User: How can a small helical binder grip a surface where greasy side chains lie among acidic ones? The target is a perlucin-like protein from Crassostrea virginica, and the binder has 87 residues.

Target sequence: MRTMKTYIAILVGILAIQIAESAQSCKKGWILYDKRCYIFSKSPVPFLDAMSACYDLGAQLLEIRDRFEEKWVDLQCRLRGYTYGVWLGFSDIQTEGQFVSLTDARSVRYANWMAGYPNNLNGAEHCAMYWWSHKGWNDSPCSQKINYACTKPIENNRTC

Starting binder: MSLPKFSFKSASEYLRESIKKAFDKHSDSDDDEKSSKVVKEAMDLFRRLMRRMRRRGVDPETAQEINRQLIVLLFKLLIEQRRKAKQ

Predicted complex (target, then binder):
């Protein structure tokens, strides 16, 4: 019927608009999770190089903010076969053992440290990382080569 | 050796020069060890600067705001100098 064809055309048009908006959510090579785009490294690097790589992409080093994001990150590490996990954009620079976001220097609200961590072993400076096989956070030497993820808000904000 | 007066401008200048010196000091280290040593040295330097601020009687609210800005600046400076060292 003509009314049915008009309905189908409208639905197809609505779907096309939704698909276009989803395709503009993240650049090629980035994956969407919870209104953010993420990219996971192919190679492990020292902490400062991970920060530099994310900065060059206009993004920030991953900061796990809740248990749901952590489970999703864990899956990404497992799917990619990472030896350890990913660096986290946190530091205890102000007070040893008290971590803050490297993006805005505010206190961390969610943390999942492994028992006995952070420990700053042997007085060497340690950086925060998520260790997927142990389901928790560890402090590792900042010179160790560990994979990383960069994240940024979805770029396809509507303009009025 | 003491800063004339505590301000964000004077503290940020001090951090910039100190981080540059830290990278130059470890220029002969291999890249992996250099990154770790410079990060550690920068963190130690920052903690010393914070202790000086408290000793000078900077009021707690002003100190907290300066501290936040300096943390963000410190890591931007570390990235900047790391990129220069790789050129």
């Amino acid at each position: 019927m003509r009314t049915m064809k008009t309905y189908i055309a409208i639905l197809v048009g609505i779907l096309a608009i939704q698909i276009a908006e989803s395709a503009q959510s993240c650049k090629k090579g980035w994956i969407l999770y919870d209104k953010r785009c993420y990219i996971f490294s192919k190679s492990p690097v020292p902490f400062l190089d991970a920060m530099s790589a994310c900065y060059d992409l206009g993004a920030q080093l991953l900061e796990i903010r809740d248990r749901f994001e952590e489970k999703w990150v864990d899956l990404q590490c497992r799917l990619r076969g990472y030896t350890y996990g990913v660096w986290l954009g946190f530091s205890d620079i102000q007070t040893e053992g008290q971590f803050v976001s490297l993006t805005d220097a505010r206190s961390v609200r969610y943390a999942n440290w492994m028992a006995g961590y952070p420990n700053n072993l042997n007085g060497a400076e340690h950086c925060a990382m998520y260790w997927w096989s142990h389901k928790g956070w560890n402090d590792s030497p900042c010179s160790q080569k560990i994979n990383y993820a960069c994240t940024k808000p979805i770029e396809n904000n509507r303009t009025c | 050796m003491s800063l004339p007066k505590f301000s964000f401008k004077s503290a940020s200048e001090y951090l910039r020069e100190s981080i540059k010196k830290a990278f130059d000091k470890h220029s002969d280290s291999d890249d992996d060890e250099k990154s770790s040593k410079v990060v550690k040295e920068a963190m130690d330097l920052f903690r010393r600067l914070m202790r000086r601020m408290r000793r000078r009687g900077v009021d707690p609210e002003t100190a907290q705001e300066i501290n936040r800005q300096l943390i963000v600046l410190l890591f931007k400076l570390l990235i900047e100098q790391r990129r220069k060292a790789k050129q």

Model: It has to cover the nonpolar groups while leaving partners for the polar ones, which give up water on contact. The binder's second and third helices face the target's helix around Leu48 and Asp56, and its loops around Ile93, Leu102, Glu125 and Ser143. All structures and binding effects here are computed rather than measured, so they may be mistaken.

User: The first trial changes the binder's serine 36 to alanine and isoleucine 79 to phenylalanine. Ser36 touches the target's Ser143, and Ile79 its Met51, Ser52 and Tyr55. What happens?

Model: Computed binding goes down, and no reliable pose emerges. The ring may crowd the target helix, or the lost hydroxyl may matter. The starting binder remains the working design.

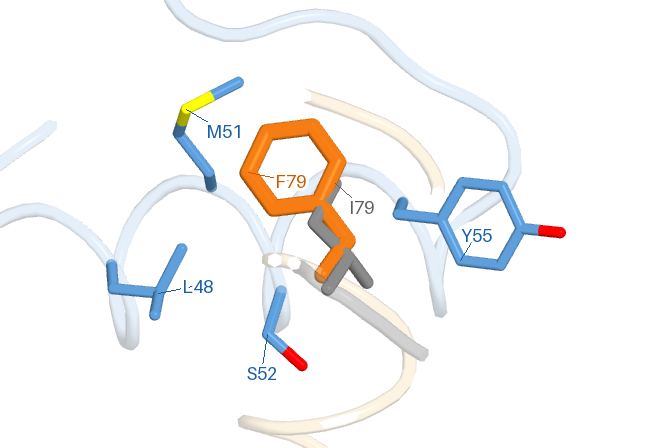
Isoleucine 79 to phenylalanine, overlaid on the earlier pose near Met51, Ser52 and Tyr55, with the old side chain gray, the new one orange and target residues blue. Each close-up shows one of several predicted models, with close polar atoms joined by dashes; the text follows the consensus of the predictions, so the two can differ.

User: What about valine 39 to threonine with arginine 68 to leucine? Val39 grazes the target's Glu125 and Cys142, while Arg68 rests on its Ala105, near the like-charged Arg106.

Model: The pair is predicted to impair binding and is dropped. The placement is uncertain, so the cause is unclear, but removing a possible repulsion does not carry this pair.

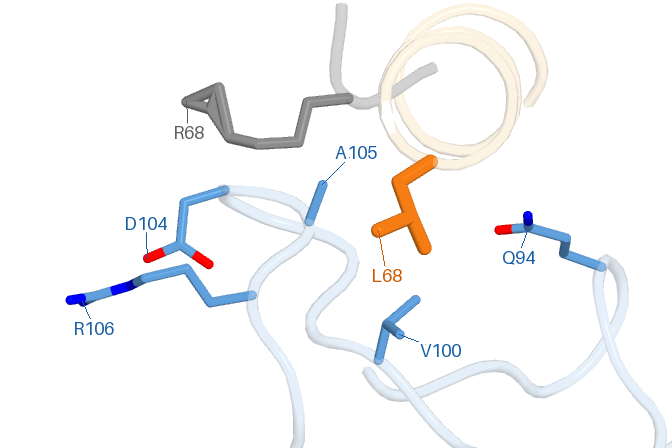
Arginine 68 to leucine, beside the target's Ala105 and Arg106.

User: And arginine 68 to histidine with phenylalanine 75 to leucine? Phe75 lies against the target's Met51 and Leu102.

Model: Computed binding goes down again, without a dependable pose. Leucine may cover that nonpolar patch less fully, though histidine could also be responsible.

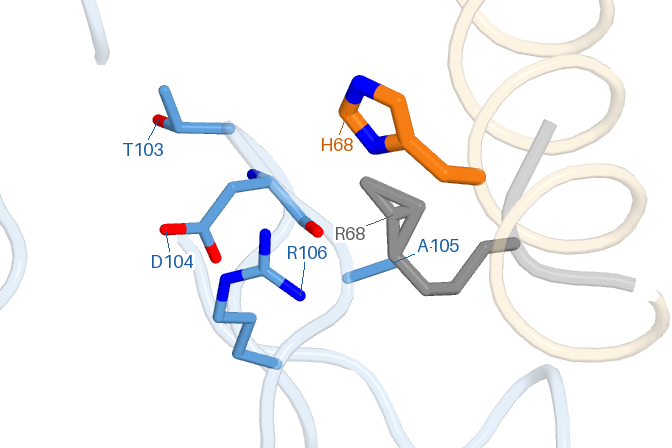
Arginine 68 to histidine, near the target's Asp104, Ala105 and Arg106.

User: Next come phenylalanine 75 to tryptophan and arginine 82 to asparagine. Arg82 touches the target's Leu48 and forms a salt bridge with Asp49.

Model: Computed binding goes up sharply, and this becomes the working design. Trp75 keeps the target's Met51 and Leu102 and also reaches Phe47 and Leu48. Asn82 stays on Leu48 and hydrogen-bonds to Asp49 and Ser52. The broader ring probably fills the patch better while the short amide suits its polar rim, but their contributions cannot be separated.

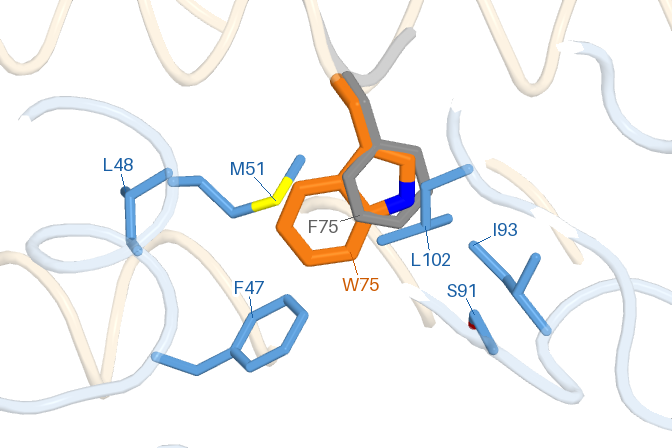
Phenylalanine 75 to tryptophan, among the target's Phe47, Leu48, Met51 and Leu102.

User: How about arginine 47 to glutamate and arginine 83 to tyrosine? Arg47 hydrogen-bonds to the target's Ile93 backbone, while Arg83 touches its Tyr55 and pairs with Asp56.

Model: These are predicted to impair binding greatly, leaving no trustworthy pose. Glutamate cannot donate arginine's hydrogen bond, tyrosine cannot form the salt bridge, and the added negative charge probably suits this acidic surface poorly.

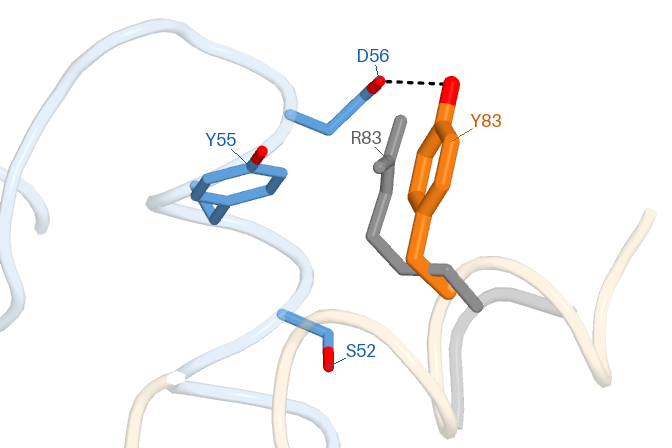
Arginine 83 to tyrosine, by the target's Ser52, Tyr55 and Asp56.

User: Suppose phenylalanine 46 to proline accompanies arginine 68 to histidine. Phe46 leans on the target's Ile93 and Gln94, and Arg68 still on Ala105.

Model: Computed binding goes down steeply. Pro46 only brushes the target's Gln94, His68 shifts to Val100, and the binder's Ile71 loses Ala105. Proline lacks the backbone hydrogen a helix needs, so it may distort the second helix.

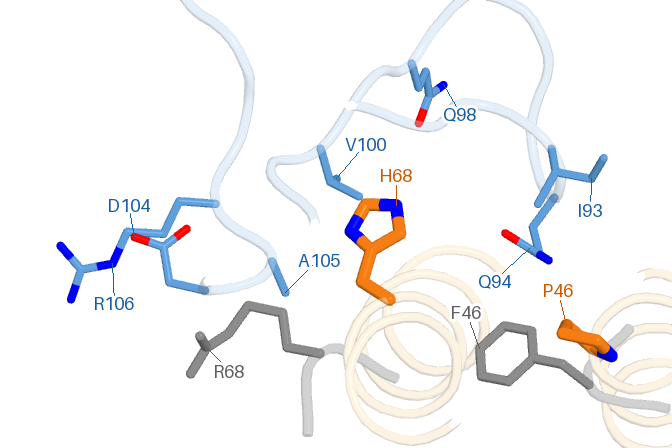
Phenylalanine 46 to proline and arginine 68 to histidine, near the target's Ile93, Gln94, Val100 and Ala105.

User: What follows from valine 72 to tyrosine and tryptophan 75 to valine? Val72 touches the target's Asp104, and Trp75 covers the patch around Met51.

Model: Computed binding goes down by a large margin, and the pose is unresolved. Valine probably leaves much of the patch bare, and tyrosine may be too bulky for its spot.

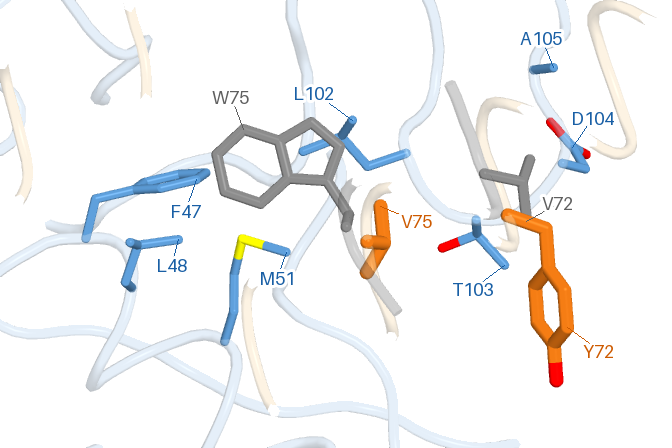
Valine 72 to tyrosine and tryptophan 75 to valine, with the target's Met51, Leu102 and Asp104.

User: Now take serine 36 to glutamine and isoleucine 79 to alanine. The old residues still meet the target's Ser143 and its Met51, Ser52 and Tyr55, respectively.

Model: They are predicted to improve binding, and both enter the working design. Gln36 touches the target's Ala124 and hydrogen-bonds to the backbone of Glu125 and Ser143. Ala79 keeps isoleucine's neighbors and adds a backbone hydrogen bond to Ser52, although the binder's Asp32 loses its salt bridge to the target's Lys145. Glutamine's reach and a closer approach at position 79 could both help, and the latter would fit the phenylalanine result.

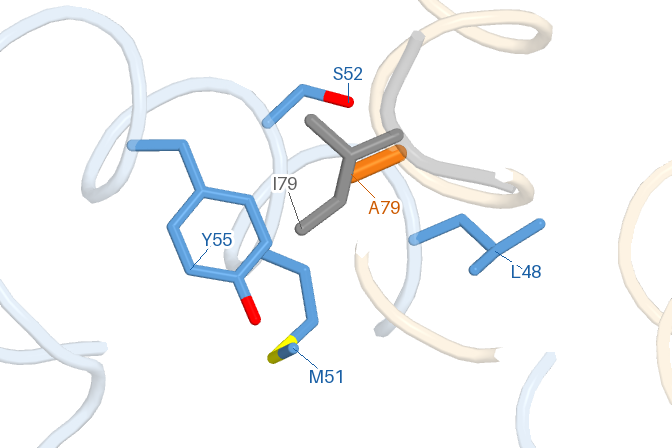
Isoleucine 79 to alanine, facing the target's Met51, Ser52 and Tyr55.

User: Then aspartate 32 to serine and asparagine 67 to arginine? Asp32 now only skims the target's Pro46, Ser143 and Lys145, and Asn67 its Gln94.

Model: Computed binding goes down. Ser32 hydrogen-bonds to the target's Ser143 backbone and Arg67 settles against Gln94, so the contacts do not explain the loss.

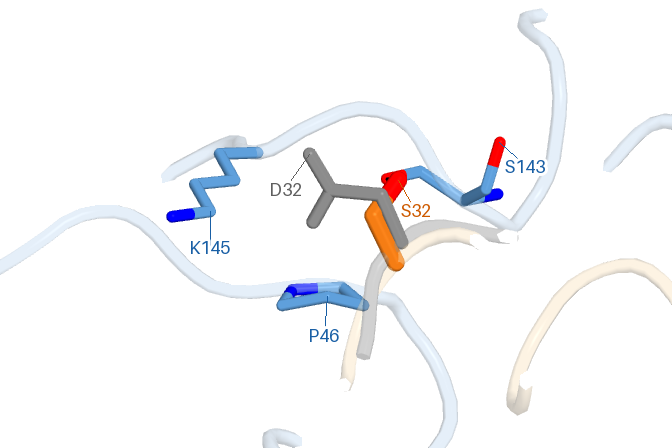
Aspartate 32 to serine, near the target's Pro46, Ser143 and Lys145.

User: What of phenylalanine 46 to glutamate and lysine 76 to arginine? Phe46 contacts the target's Ile93 and Gln94, and Lys76 its Tyr55.

Model: This combination is predicted to impair binding. Arg76 keeps Tyr55, but Glu46 trades its packing for a hydrogen bond to Gln94, and the binder's Lys40 and Met43 lose the target's Glu125. A charged group is probably a poor substitute for the ring beside Ile93.

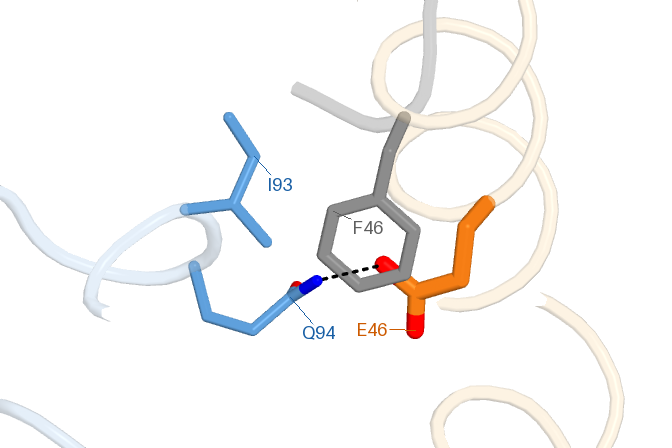
Phenylalanine 46 to glutamate, beside the target's Ile93 and Gln94.

User: Consider valine 72 to proline and asparagine 82 to histidine. Val72 meets the target's Asp104, while Asn82 hydrogen-bonds to its Asp49, Ser52 and Leu48 backbone.

Model: Computed binding goes down. Pro72 touches the target's loop from Leu102 to Ala105, but may strain its own helix. His82 keeps the bond to Asp49 and loses those to Ser52 and Leu48, which could also cost something.

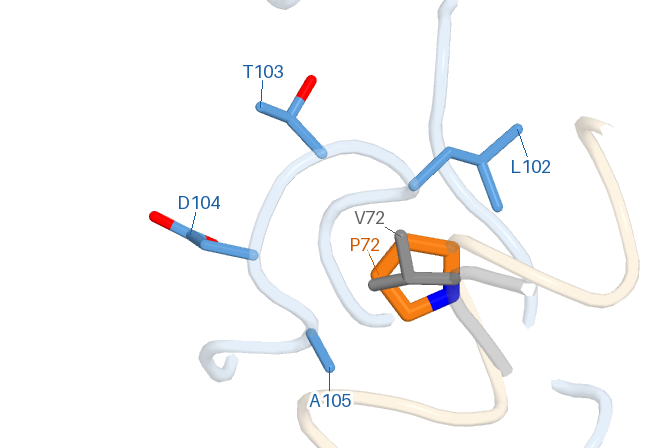
Valine 72 to proline, along the target's loop from Leu102 to Ala105.

User: How do tryptophan 75 to asparagine and arginine 83 to leucine fare? Trp75 now contacts the target's Phe47, Leu48, Ser91 and Leu102, and Arg83 pairs with Asp56.

Model: They are predicted to impair binding severely. Asn75 reaches only the target's Met51 and Leu102, and Leu83 touches Ser52 and Asp56 without a salt bridge. A new hydrogen bond from the binder's Glu80 to the target's Tyr55 apparently cannot offset the lost coverage and charge pairing.

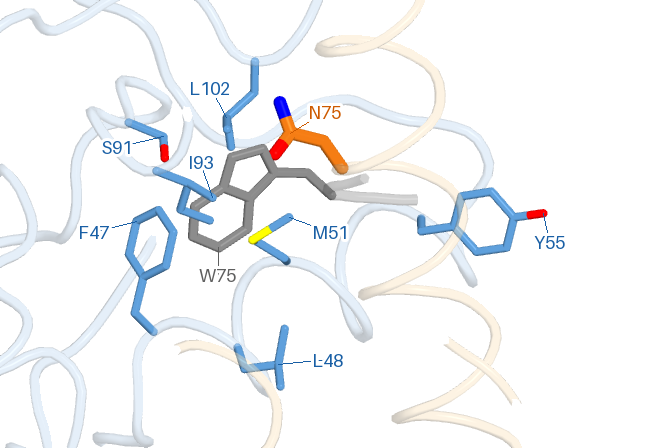
Tryptophan 75 to asparagine, amid the target's Phe47, Leu48, Met51 and Leu102.

User: And serine 35 to tyrosine with lysine 86 to leucine? Ser35 lies lightly against the target's Pro46 and Ser143, and Lys86 forms a salt bridge with its Asp49.

Model: Computed binding goes down heavily. Tyr35 rests on Pro46 and hydrogen-bonds to Asp49, while Leu86 hardly reaches that aspartate. Losing the salt bridge is a plausible cause, as is tyrosine's bulk.

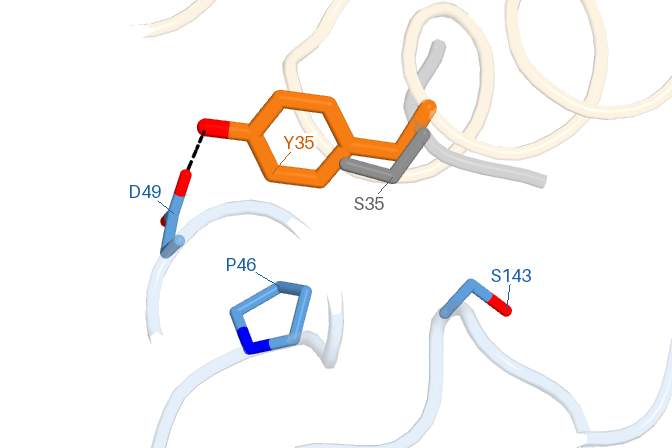
Serine 35 to tyrosine, near the target's Pro46, Asp49 and Ser143.

User: What happens with phenylalanine 46 to glutamine and asparagine 82 to aspartate? Phe46 sits on the target's Ile93 and Gln94, and Asn82 bonds to its Leu48, Asp49 and Ser52.

Model: The pair is predicted to impair binding substantially, with no credible pose. Aspartate has asparagine's shape but lacks its side-chain donor, and would probably repel Asp49. Losing the ring at 46 may add to the cost.

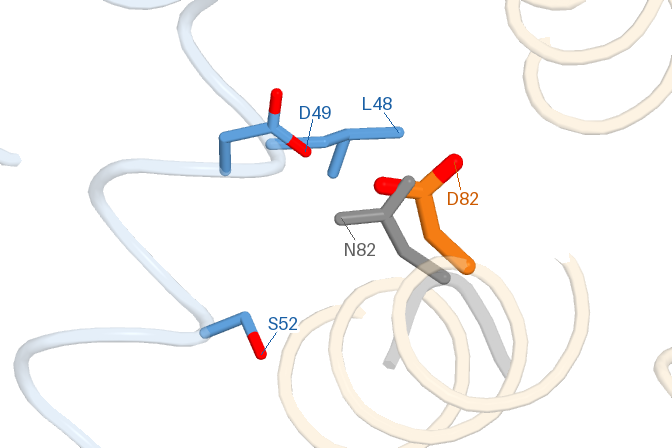
Asparagine 82 to aspartate, by the target's Leu48, Asp49 and Ser52.

User: Take aspartate 44 to isoleucine and asparagine 82 to valine, then. Asp44 sits near the target's like-charged Glu125, and Asn82 has those same hydrogen bonds.

Model: Computed binding goes down. Ile44 finds no lasting partner, and Val82 touches the target's Leu48 and Asp49 without hydrogen bonding. The binder's Gln36 also loses its bond to the Glu125 backbone. These losses probably outweigh any relief from repulsion.

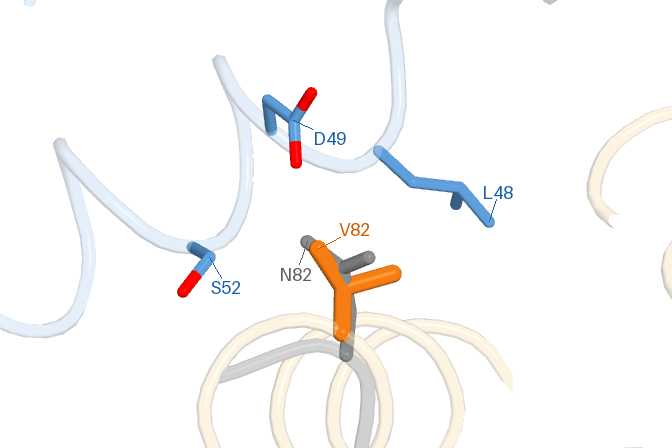
Asparagine 82 to valine, facing the target's Leu48, Asp49 and Ser52.

User: What about aspartate 32 to alanine and methionine 43 to alanine? Asp32 makes glancing contact around the target's Ser143, and Met43 lies on its Ile93 and Glu125.

Model: Computed binding goes up, and the working design takes both. Ala32 rests on the target's Ser143, and Ala43 keeps Ile93 and Glu125. The binder's Phe23 and Ser35 now engage the target's Leu48, the serine by a backbone hydrogen bond, though Phe46 and Ile71 lose the target's Ile93. Smaller side chains may let the second helix settle closer.

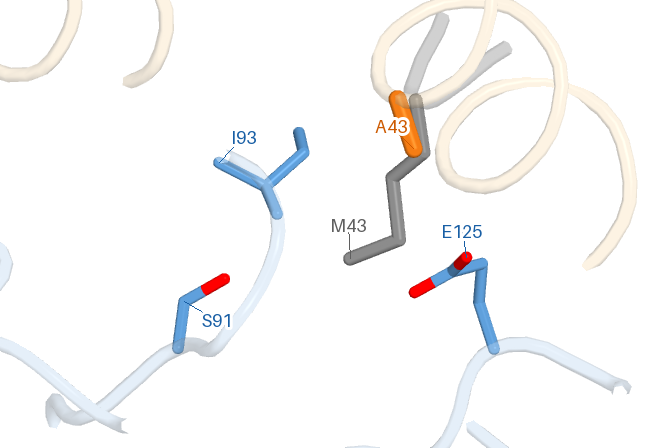
Methionine 43 to alanine, near the target's Ser91, Ile93 and Glu125.

User: Suppose glutamine 36 to isoleucine joins asparagine 82 to tyrosine. Gln36 hydrogen-bonds to the target's backbone at Glu125, Cys142 and Ser143, and Asn82 keeps its usual partners.

Model: Together they are predicted to impair binding markedly. Ile36 merely touches the target's Ser143, while Tyr82 bonds to Asp49 but no longer to Ser52 or Leu48. Both amides seem to supply hydrogen bonds these replacements cannot match.

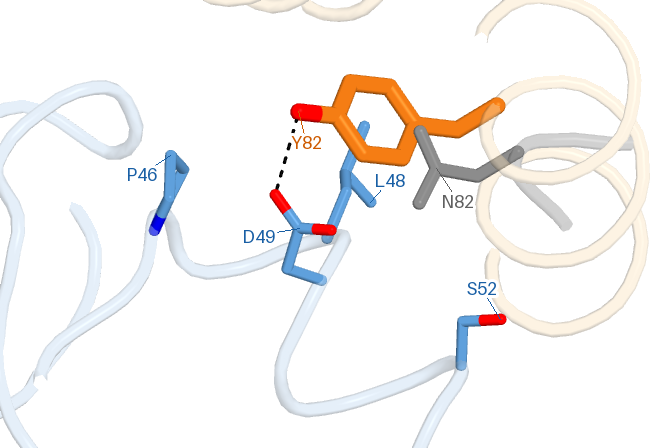
Asparagine 82 to tyrosine, beside the target's Leu48, Asp49 and Ser52.

User: And serine 35 to tryptophan with lysine 86 to arginine? Ser35 now hydrogen-bonds to the target's backbone at Phe47, Leu48 and Cys142, and Lys86 pairs with its Asp49.

Model: Computed binding goes down, so the working design stands. Arg86 preserves the salt bridge, while Trp35 touches Leu48 and Cys142 without serine's hydrogen bonds. The binder's Phe23 and Ala32 also lose contact, suggesting that the ring pushes the surfaces apart.

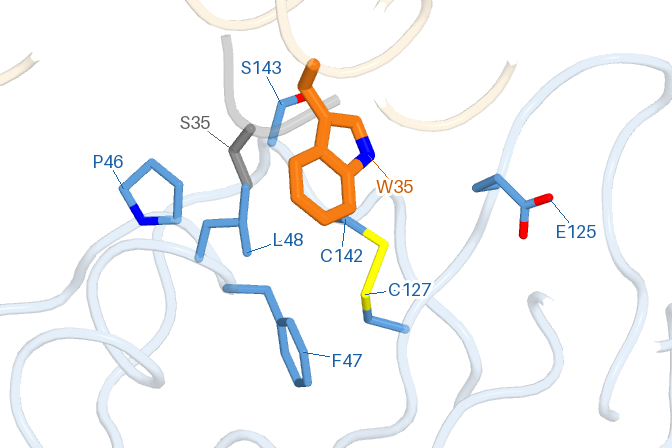
Serine 35 to tryptophan, near the target's Phe47, Leu48 and Cys142.

User: Which design comes out best overall?

Model: The one carrying Ala32, Gln36, Ala43, Trp75, Ala79 and Asn82. Its predicted binding is far better than the starting binder's, and its interface is modelled with confidence.

Final binder: MSLPKFSFKSASEYLRESIKKAFDKHSDSDDAEKSQKVVKEAADLFRRLMRRMRRRGVDPETAQEINRQLIVLLWKLLAEQNRKAKQ

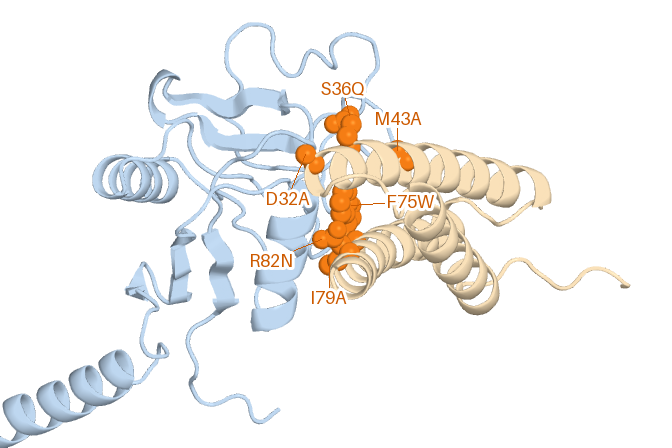
The final complex, with the target pale blue, the binder pale orange and side chains that differ from the start as orange spheres.

User: So what does this target want from a binder?

Model: Every mutation comes paired with another, so single-position preferences are inferences. The predictions favor a large aromatic residue at binder position 75, covering the target's Phe47, Met51, Ile93 and Leu102. They favor amides on either side: Asn82 for the target's Leu48, Asp49 and Ser52, and Gln36 for its backbone at Glu125, Cys142 and Ser143.

Small side chains suit the close approaches, with alanine at 32, 43 and 79 and serine at 35. The binder's Arg47, Arg83 and Lys86 supply positive charge for the target's Glu125, Asp56 and Asp49, respectively. Phe46 and Arg68 are worth keeping, since every pair replacing either lowers computed binding.

The predictions disfavor shrinking position 75, putting rings at 35 or 79, placing proline in the contacting helices, introducing acids at 46, 47 or 82, and trading the amides or salt bridges for greasy side chains.